Q: The target is an acyl-CoA thioester hydrolase from Alphaproteobacteria, possibly a single domain of it: MTLRYLTPLTAEEQLAQGLSDPQPLAIADRVRFSELDTQNHVNNKAYMDWFERARVEHMFNVWRPLFDGLPRPRVAVHSATIRYVKEMLENESYVVTSRAESFRNSSIVFDQQIWSGDLRATLKLVAVMQTPDSHDRYPIPEALRAYLTDVEGARFEG

The starting design is a 65-residue minibinder: MKIIVVPLGDSFYVLVTLPNGELYAASVKRDEEKGTLTVTPKKRHPKAKNYVPEIKKEVREFIAQ

Predicted structure:
Amino acid sequence: MTLRYLTPLTAEEQLAQGLSDPQPLAIADRVRFSELDTQNHVNNKAYMDWFERARVEHMFNVWRPLFDGLPRPRVAVHSATIRYVKEMLENESYVVTSRAESFRNSSIVFDQQIWSGDLRATLKLVAVMQTPDSHDRYPIPEALRAYLTDVEGARFEG
Amino acid sequence: MKIIVVPLGDSFYVLVTLPNGELYAASVKRDEEKGTLTVTPKKRHPKAKNYVPEIKKEVREFIAQ
Repeated sequence: MTLRYLTPLTAEEQLAQGLSDPQPLAIADRVRFSELDTQNHVNNKAYMDWFERARVEHMFNVWRPLFDGLPRPRVAVHSATIRYVKEMLENESYVVTSRAESFRNSSIVFDQQIWSGDLRATLKLVAVMQTPDSHDRYPIPEALRAYLTDVEGARFEG
Repeated sequence: MKIIVVPLGDSFYVLVTLPNGELYAASVKRDEEKGTLTVTPKKRHPKAKNYVPEIKKEVREFIAQ
């Protein structure tokens, strides 16, 4: 099975890449030379860029119909905890995942992973939805709440 | 009645907003050989069978785009 890049992977494709627990969103890419540090390892900052791109695809392409014609929210990162499990090297292919773990009225907790044959990094990130014109809370639409519970297994935490 | 279709690889998540505002969700699978659609409710609903024809119609239209 040939690894497809820059496009959402099926559950079968994720299993073929070593993810034993397929995720709602998974996208493959390859380490760039420009992402290496002076010790020829992937710079820690690069991981956050990979996580963000996957999260944006998840929120604004996968969830797009669930906003039901409402304007796109502004997203503020409240907090993020990254764990570096194993270093990444030049020319490695990787898969970045995104899943909603839980949500409140206007915030979502993301659980994201990076895999390259094995687990390389994890991110737990709290995103707050805000109205596009201000910093007022943007309530998560009911359609999205239902999808998060039904498909992504997210818990409503109040 | 409003119906939102979300593709999930080889299946679809379908969310129906009933006229009373109640939400009804189902999974839809396509038989790759015959192209027939199977609708499986996420939760039991007393009128679930009433919605199946319109759900299939919306998913077929989504596929045809």

Where does it sit?

A: Its strands lie against the target around Pro65, Leu66 and Asp68, and along a helical stretch from Glu142 to Val151. All structures and binding changes here are computed, not measured.

Q: After Leu15→Pro, does binding go down?

A: No, it is predicted to stay about level, so leucine remains. On the binder's second strand, Leu15 touches target Ala143 and Ala146. Proline reaches only Ala143, but new hydrogen bonds from binder Tyr13 to the target backbone may compensate.

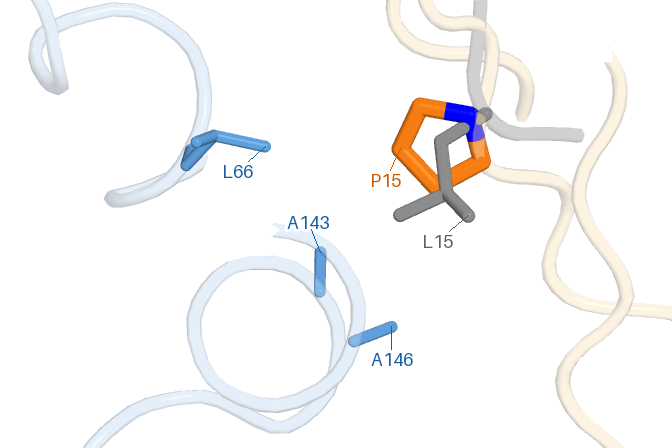
Leu15→Pro near target Leu66, Ala143 and Ala146, with the old side chain gray, the new orange and the target blue. These views use one predicted model apiece and draw its polar contacts as dashes; a bond that most other predictions lack is treated as absent in the text.

Q: Would Ala25→Arg give me a better binder?

A: No, a roughly equivalent one is predicted, so alanine stays. This third-strand residue only grazes target Asp150. Arginine forms a salt bridge there and meets target Ala146, but binder Leu15 loses that alanine, perhaps cancelling the gain.

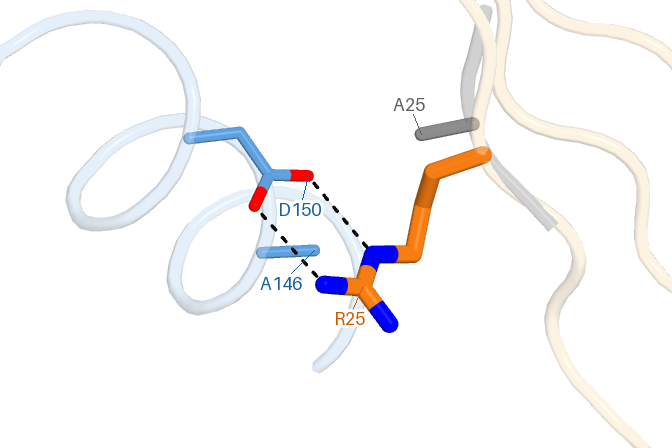
Ala25→Arg beside target Ala146 and Asp150.

Q: How would Val5→Glu/Leu15→Asp change engagement with the target?

A: It greatly weakens predicted engagement, leaving no reliable pose. First-strand Val5 hardly reaches target Pro65, while Leu15 covers two target alanines. Charge probably suits that nonpolar patch poorly, though either edit could be responsible.

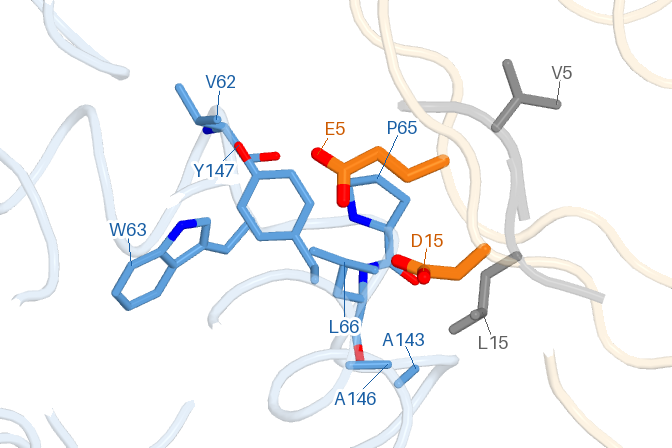
Val5→Glu/Leu15→Asp overlaid on the earlier pose, near target Pro65, Ala143 and Ala146.

Q: Should Val6→Ile/Leu15→Glu raise or lower binding?

A: Lower it sharply, by prediction; the mutant cannot be placed with confidence. First-strand Val6 normally rests on target Leu66. Isoleucine adds bulk there and glutamate brings charge to the alanine patch, but their effects cannot be separated.

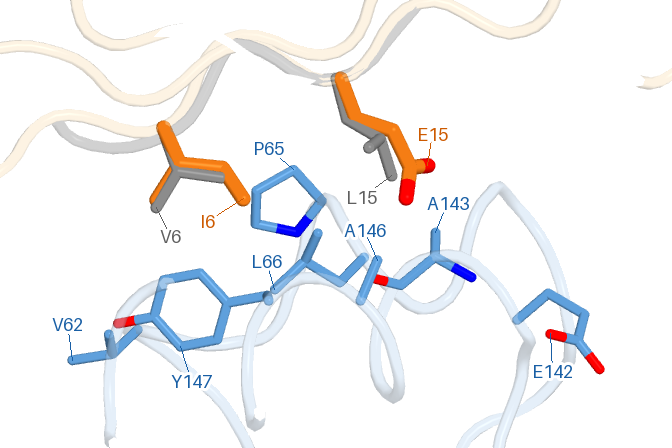
Val6→Ile/Leu15→Glu overlaid on the earlier pose, near target Leu66, Ala143 and Ala146.

Q: Does binding drop with Leu15→Arg alone?

A: Yes, predicted binding drops steeply, with no trustworthy pose. The target alanines that leucine covers cannot pair with a charge, so burying one is probably costly.

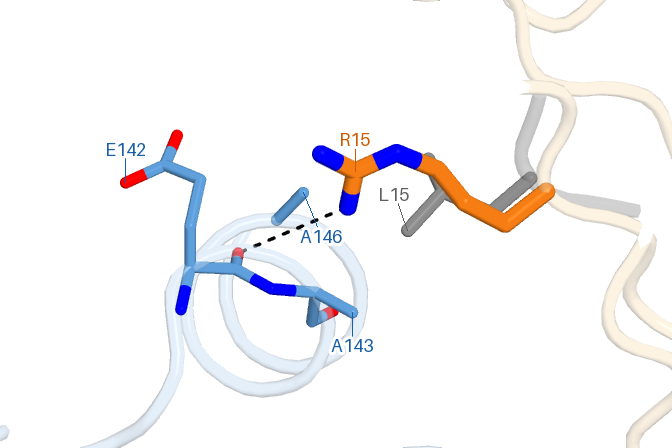
Leu15→Arg beside target Glu142, Ala143 and Ala146.

Q: Would Val6→Trp make a better binder?

A: No, a far worse one is predicted, and its placement is uncertain. Valine fits against target Leu66, where tryptophan's double ring may lack room.

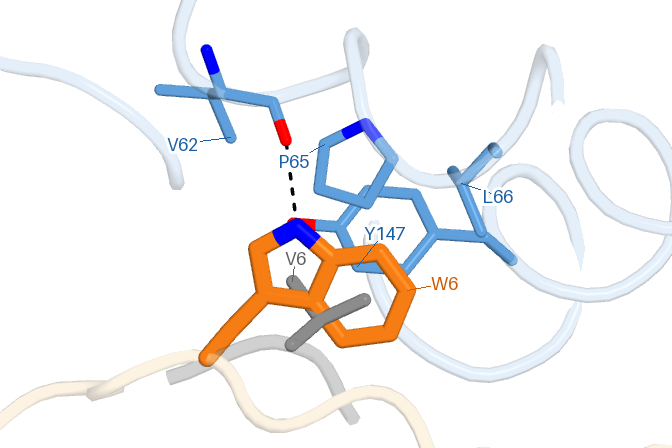
Val6→Trp among target Val62, Pro65, Leu66 and Tyr147.

Q: What does Tyr13→Lys/Leu15→Phe do to engagement?

A: It severely weakens modelled engagement, and no dependable pose emerges. Second-strand Tyr13 lies against target Tyr147, Asp150 and Val151 and hydrogen-bonds to Asp150. Losing its ring and hydroxyl plausibly hurts, although phenylalanine's bulk may contribute.

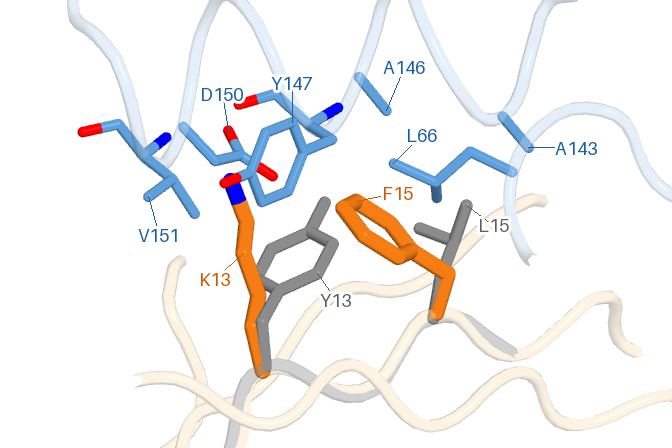
Tyr13→Lys/Leu15→Phe overlaid on the earlier pose, near target Ala143, Tyr147, Asp150 and Val151.

Q: Relative to the still unchanged working design, would His45→Arg raise or lower binding?

A: Raise it greatly, the prediction says, and this becomes the working design. The loop histidine has no steady target contact, whereas arginine reaches target Ala146 and forms a salt bridge with Asp150. That pairing apparently outweighs binder Leu15 and Leu23 losing touch with target Ala146 and Glu142, respectively.

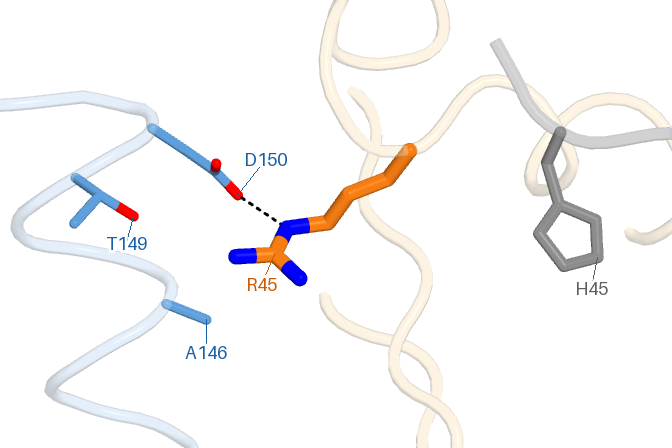
His45→Arg, with the old binder overlaid on the new pose, near target Ala146, Thr149 and Asp150.

Q: After Ala25→Asn, does binding go down?

A: Yes, predicted binding falls a long way. Asparagine hydrogen-bonds to target Asp150, which alanine merely brushes, but binder Lys42 and Arg45 lose their packing there, and Arg45 also leaves target Ala146. The new bond may displace better interactions.

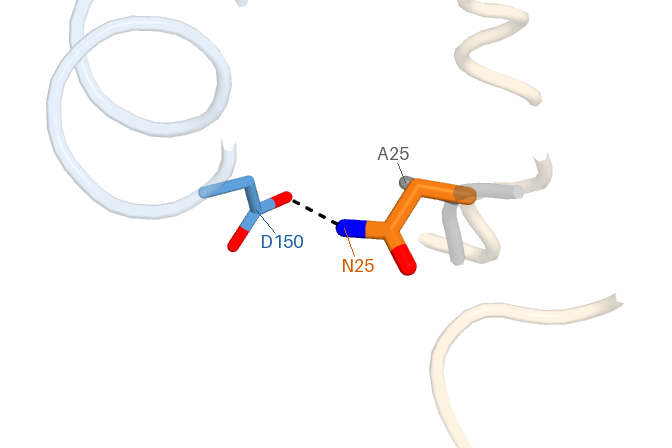
Ala25→Asn beside target Asp150.

Q: Would Pro7→Lys/Gly9→Pro give me a better binder than I have now?

A: Yes, a better one is predicted, and both edits are kept. Neither original residue holds a target contact. Now loop Pro9 meets target Thr10, while on the first strand Lys7 skims target Val62 and Val6 settles against it. Proline may also stiffen the loop, but neither edit earns the credit alone.

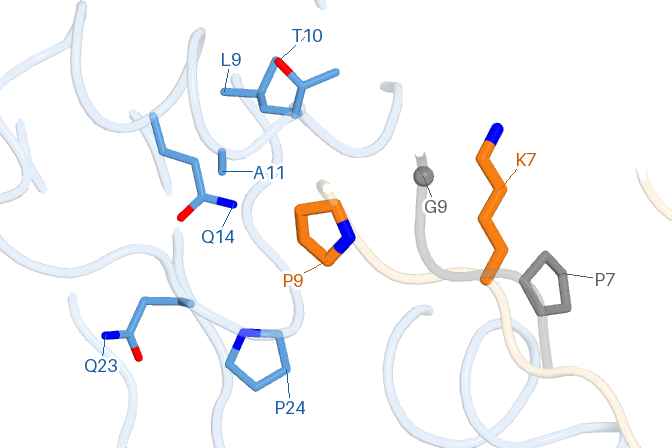
Pro7→Lys/Gly9→Pro near target Thr10, Ala11 and Pro24.

Q: How would Pro9→Ser/Leu15→Phe change engagement?

A: It weakens computed engagement. Serine still touches target Thr10, and phenylalanine adds target Glu142 and Ala146 to leucine's Ala143, but binder Val6 loses target Val62. A looser loop or the larger ring might shift the fit.

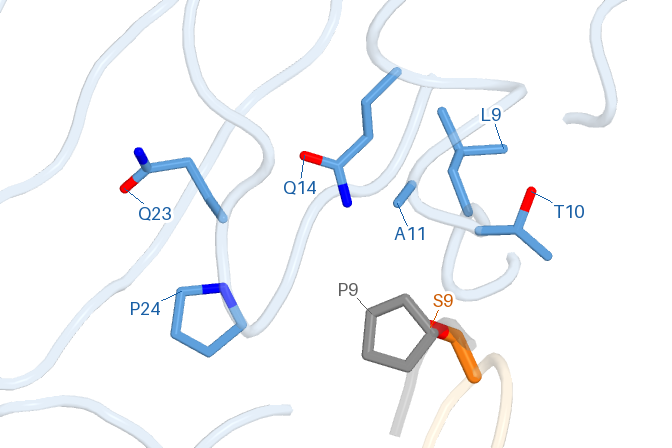
Pro9→Ser near target Thr10, Ala11 and Pro24.

Q: Is Val14→Ala expected to raise or lower binding?

A: It is expected to raise it, and joins the working design. Neither side chain at this second-strand position steadily touches the target. Binder Ile4 gains target Leu66, so the smaller residue may let the sheet settle differently.

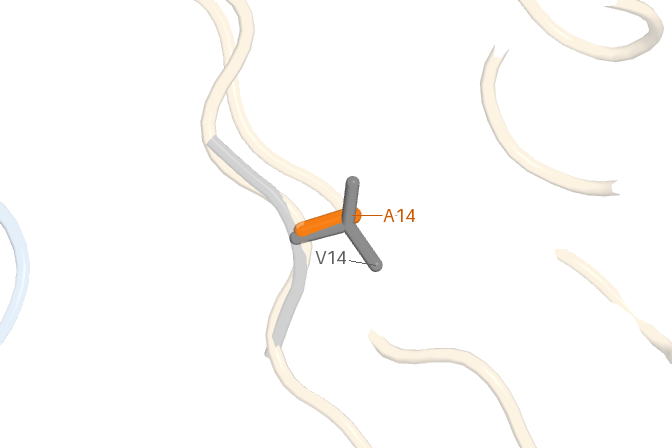
Val14→Ala, with no target residue close enough to draw.

Q: Does binding fall after Val16→Ala?

A: Yes, predicted binding falls. This second-strand position also lacks steady target contact before and after. Binder Leu15 regains target Ala146, but binder Arg45 loses packing against target Asp150, suggesting an indirect cost.

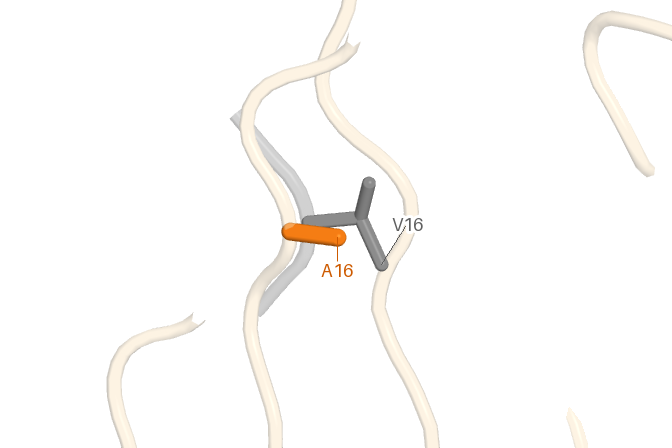
Val16→Ala, with no target residue within drawing range.

Q: Would Asn20→Ser give a better binder?

A: No, a comparable one is predicted, so asparagine stays. Neither residue in this loop holds a contact with the target.

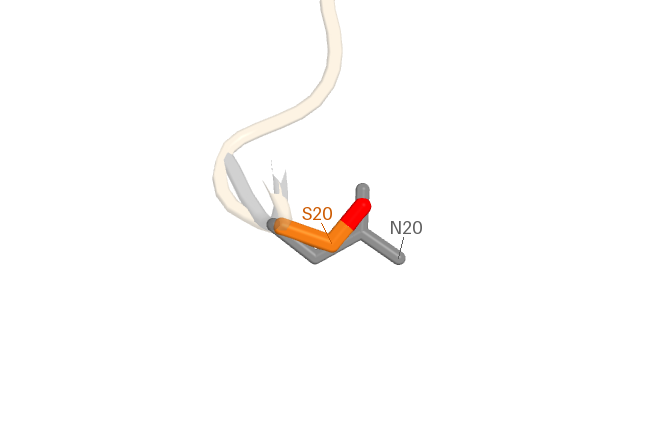
Asn20→Ser, with no target residue near enough to show.

Q: How would Leu8→Trp affect engagement?

A: It greatly weakens predicted engagement. Like the first-strand leucine, tryptophan touches target Tyr147 and Val151, and it adds target Pro24 and a hydrogen bond to Tyr147. However, binder Pro9 and Asp10 change partners, and binder Lys42 loses its hydrogen bond to the backbone of target Asp150. The bulk probably pushes its neighbours out of place.

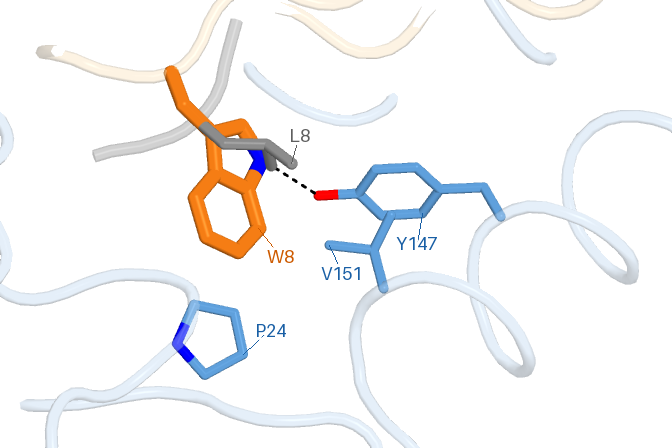
Leu8→Trp among target Pro24, Tyr147 and Val151.

Q: Would Glu58→Ala raise or lower binding?

A: Neither; predicted binding is about the same, and glutamate stays. This position on the binder's helix has no steady target contact either way.

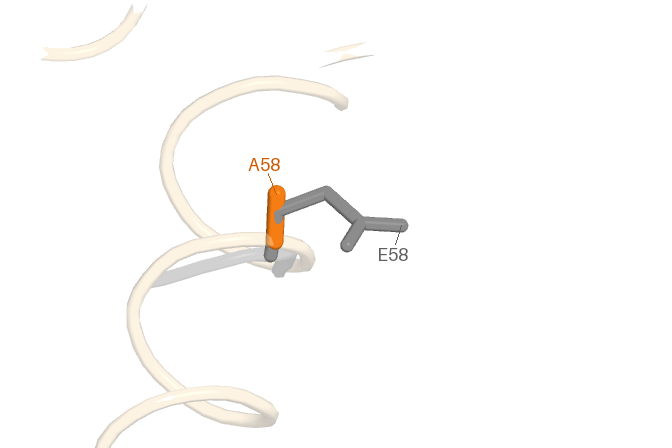
Glu58→Ala, with no target residue close enough to appear.

Q: Which design is best overall?

A: The one carrying Pro7→Lys/Gly9→Pro/Val14→Ala/His45→Arg, with a confidently modelled interface and far better predicted binding than the start: MKIIVVKLPDSFYALVTLPNGELYAASVKRDEEKGTLTVTPKKRRPKAKNYVPEIKKEVREFIAQ

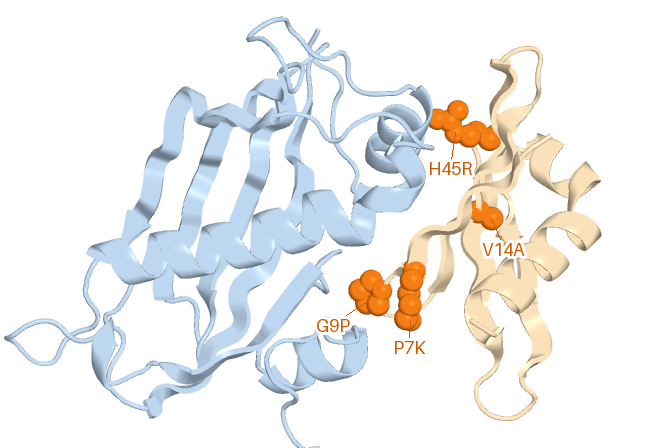
The final complex, with the target pale blue, the binder pale orange and the changed side chains as orange spheres.

Q: What does this target want from a binder?

A: The predictions favor a nonpolar centre of moderately sized side chains: binder Ile4 and Val6 around target Leu66, binder Leu8 on target Tyr147 and Val151, and an uncharged residue at binder position 15 against target Ala143. Binder Tyr13 supplies an aromatic ring and hydrogen bonds.

At the edges, they favor positive residues facing acids: binder Lys2 at target Asp68, and binder Lys42 and especially Arg45 at target Asp150. Elsewhere in the binder, they favor Lys7 and Pro9 together, alanine at 14 and valine at 16.

They argue against charge at binder position 15, tryptophan at 6 or 8, and asparagine at 25. An added contact can be a poor trade when it disturbs those already gathered around target Asp150.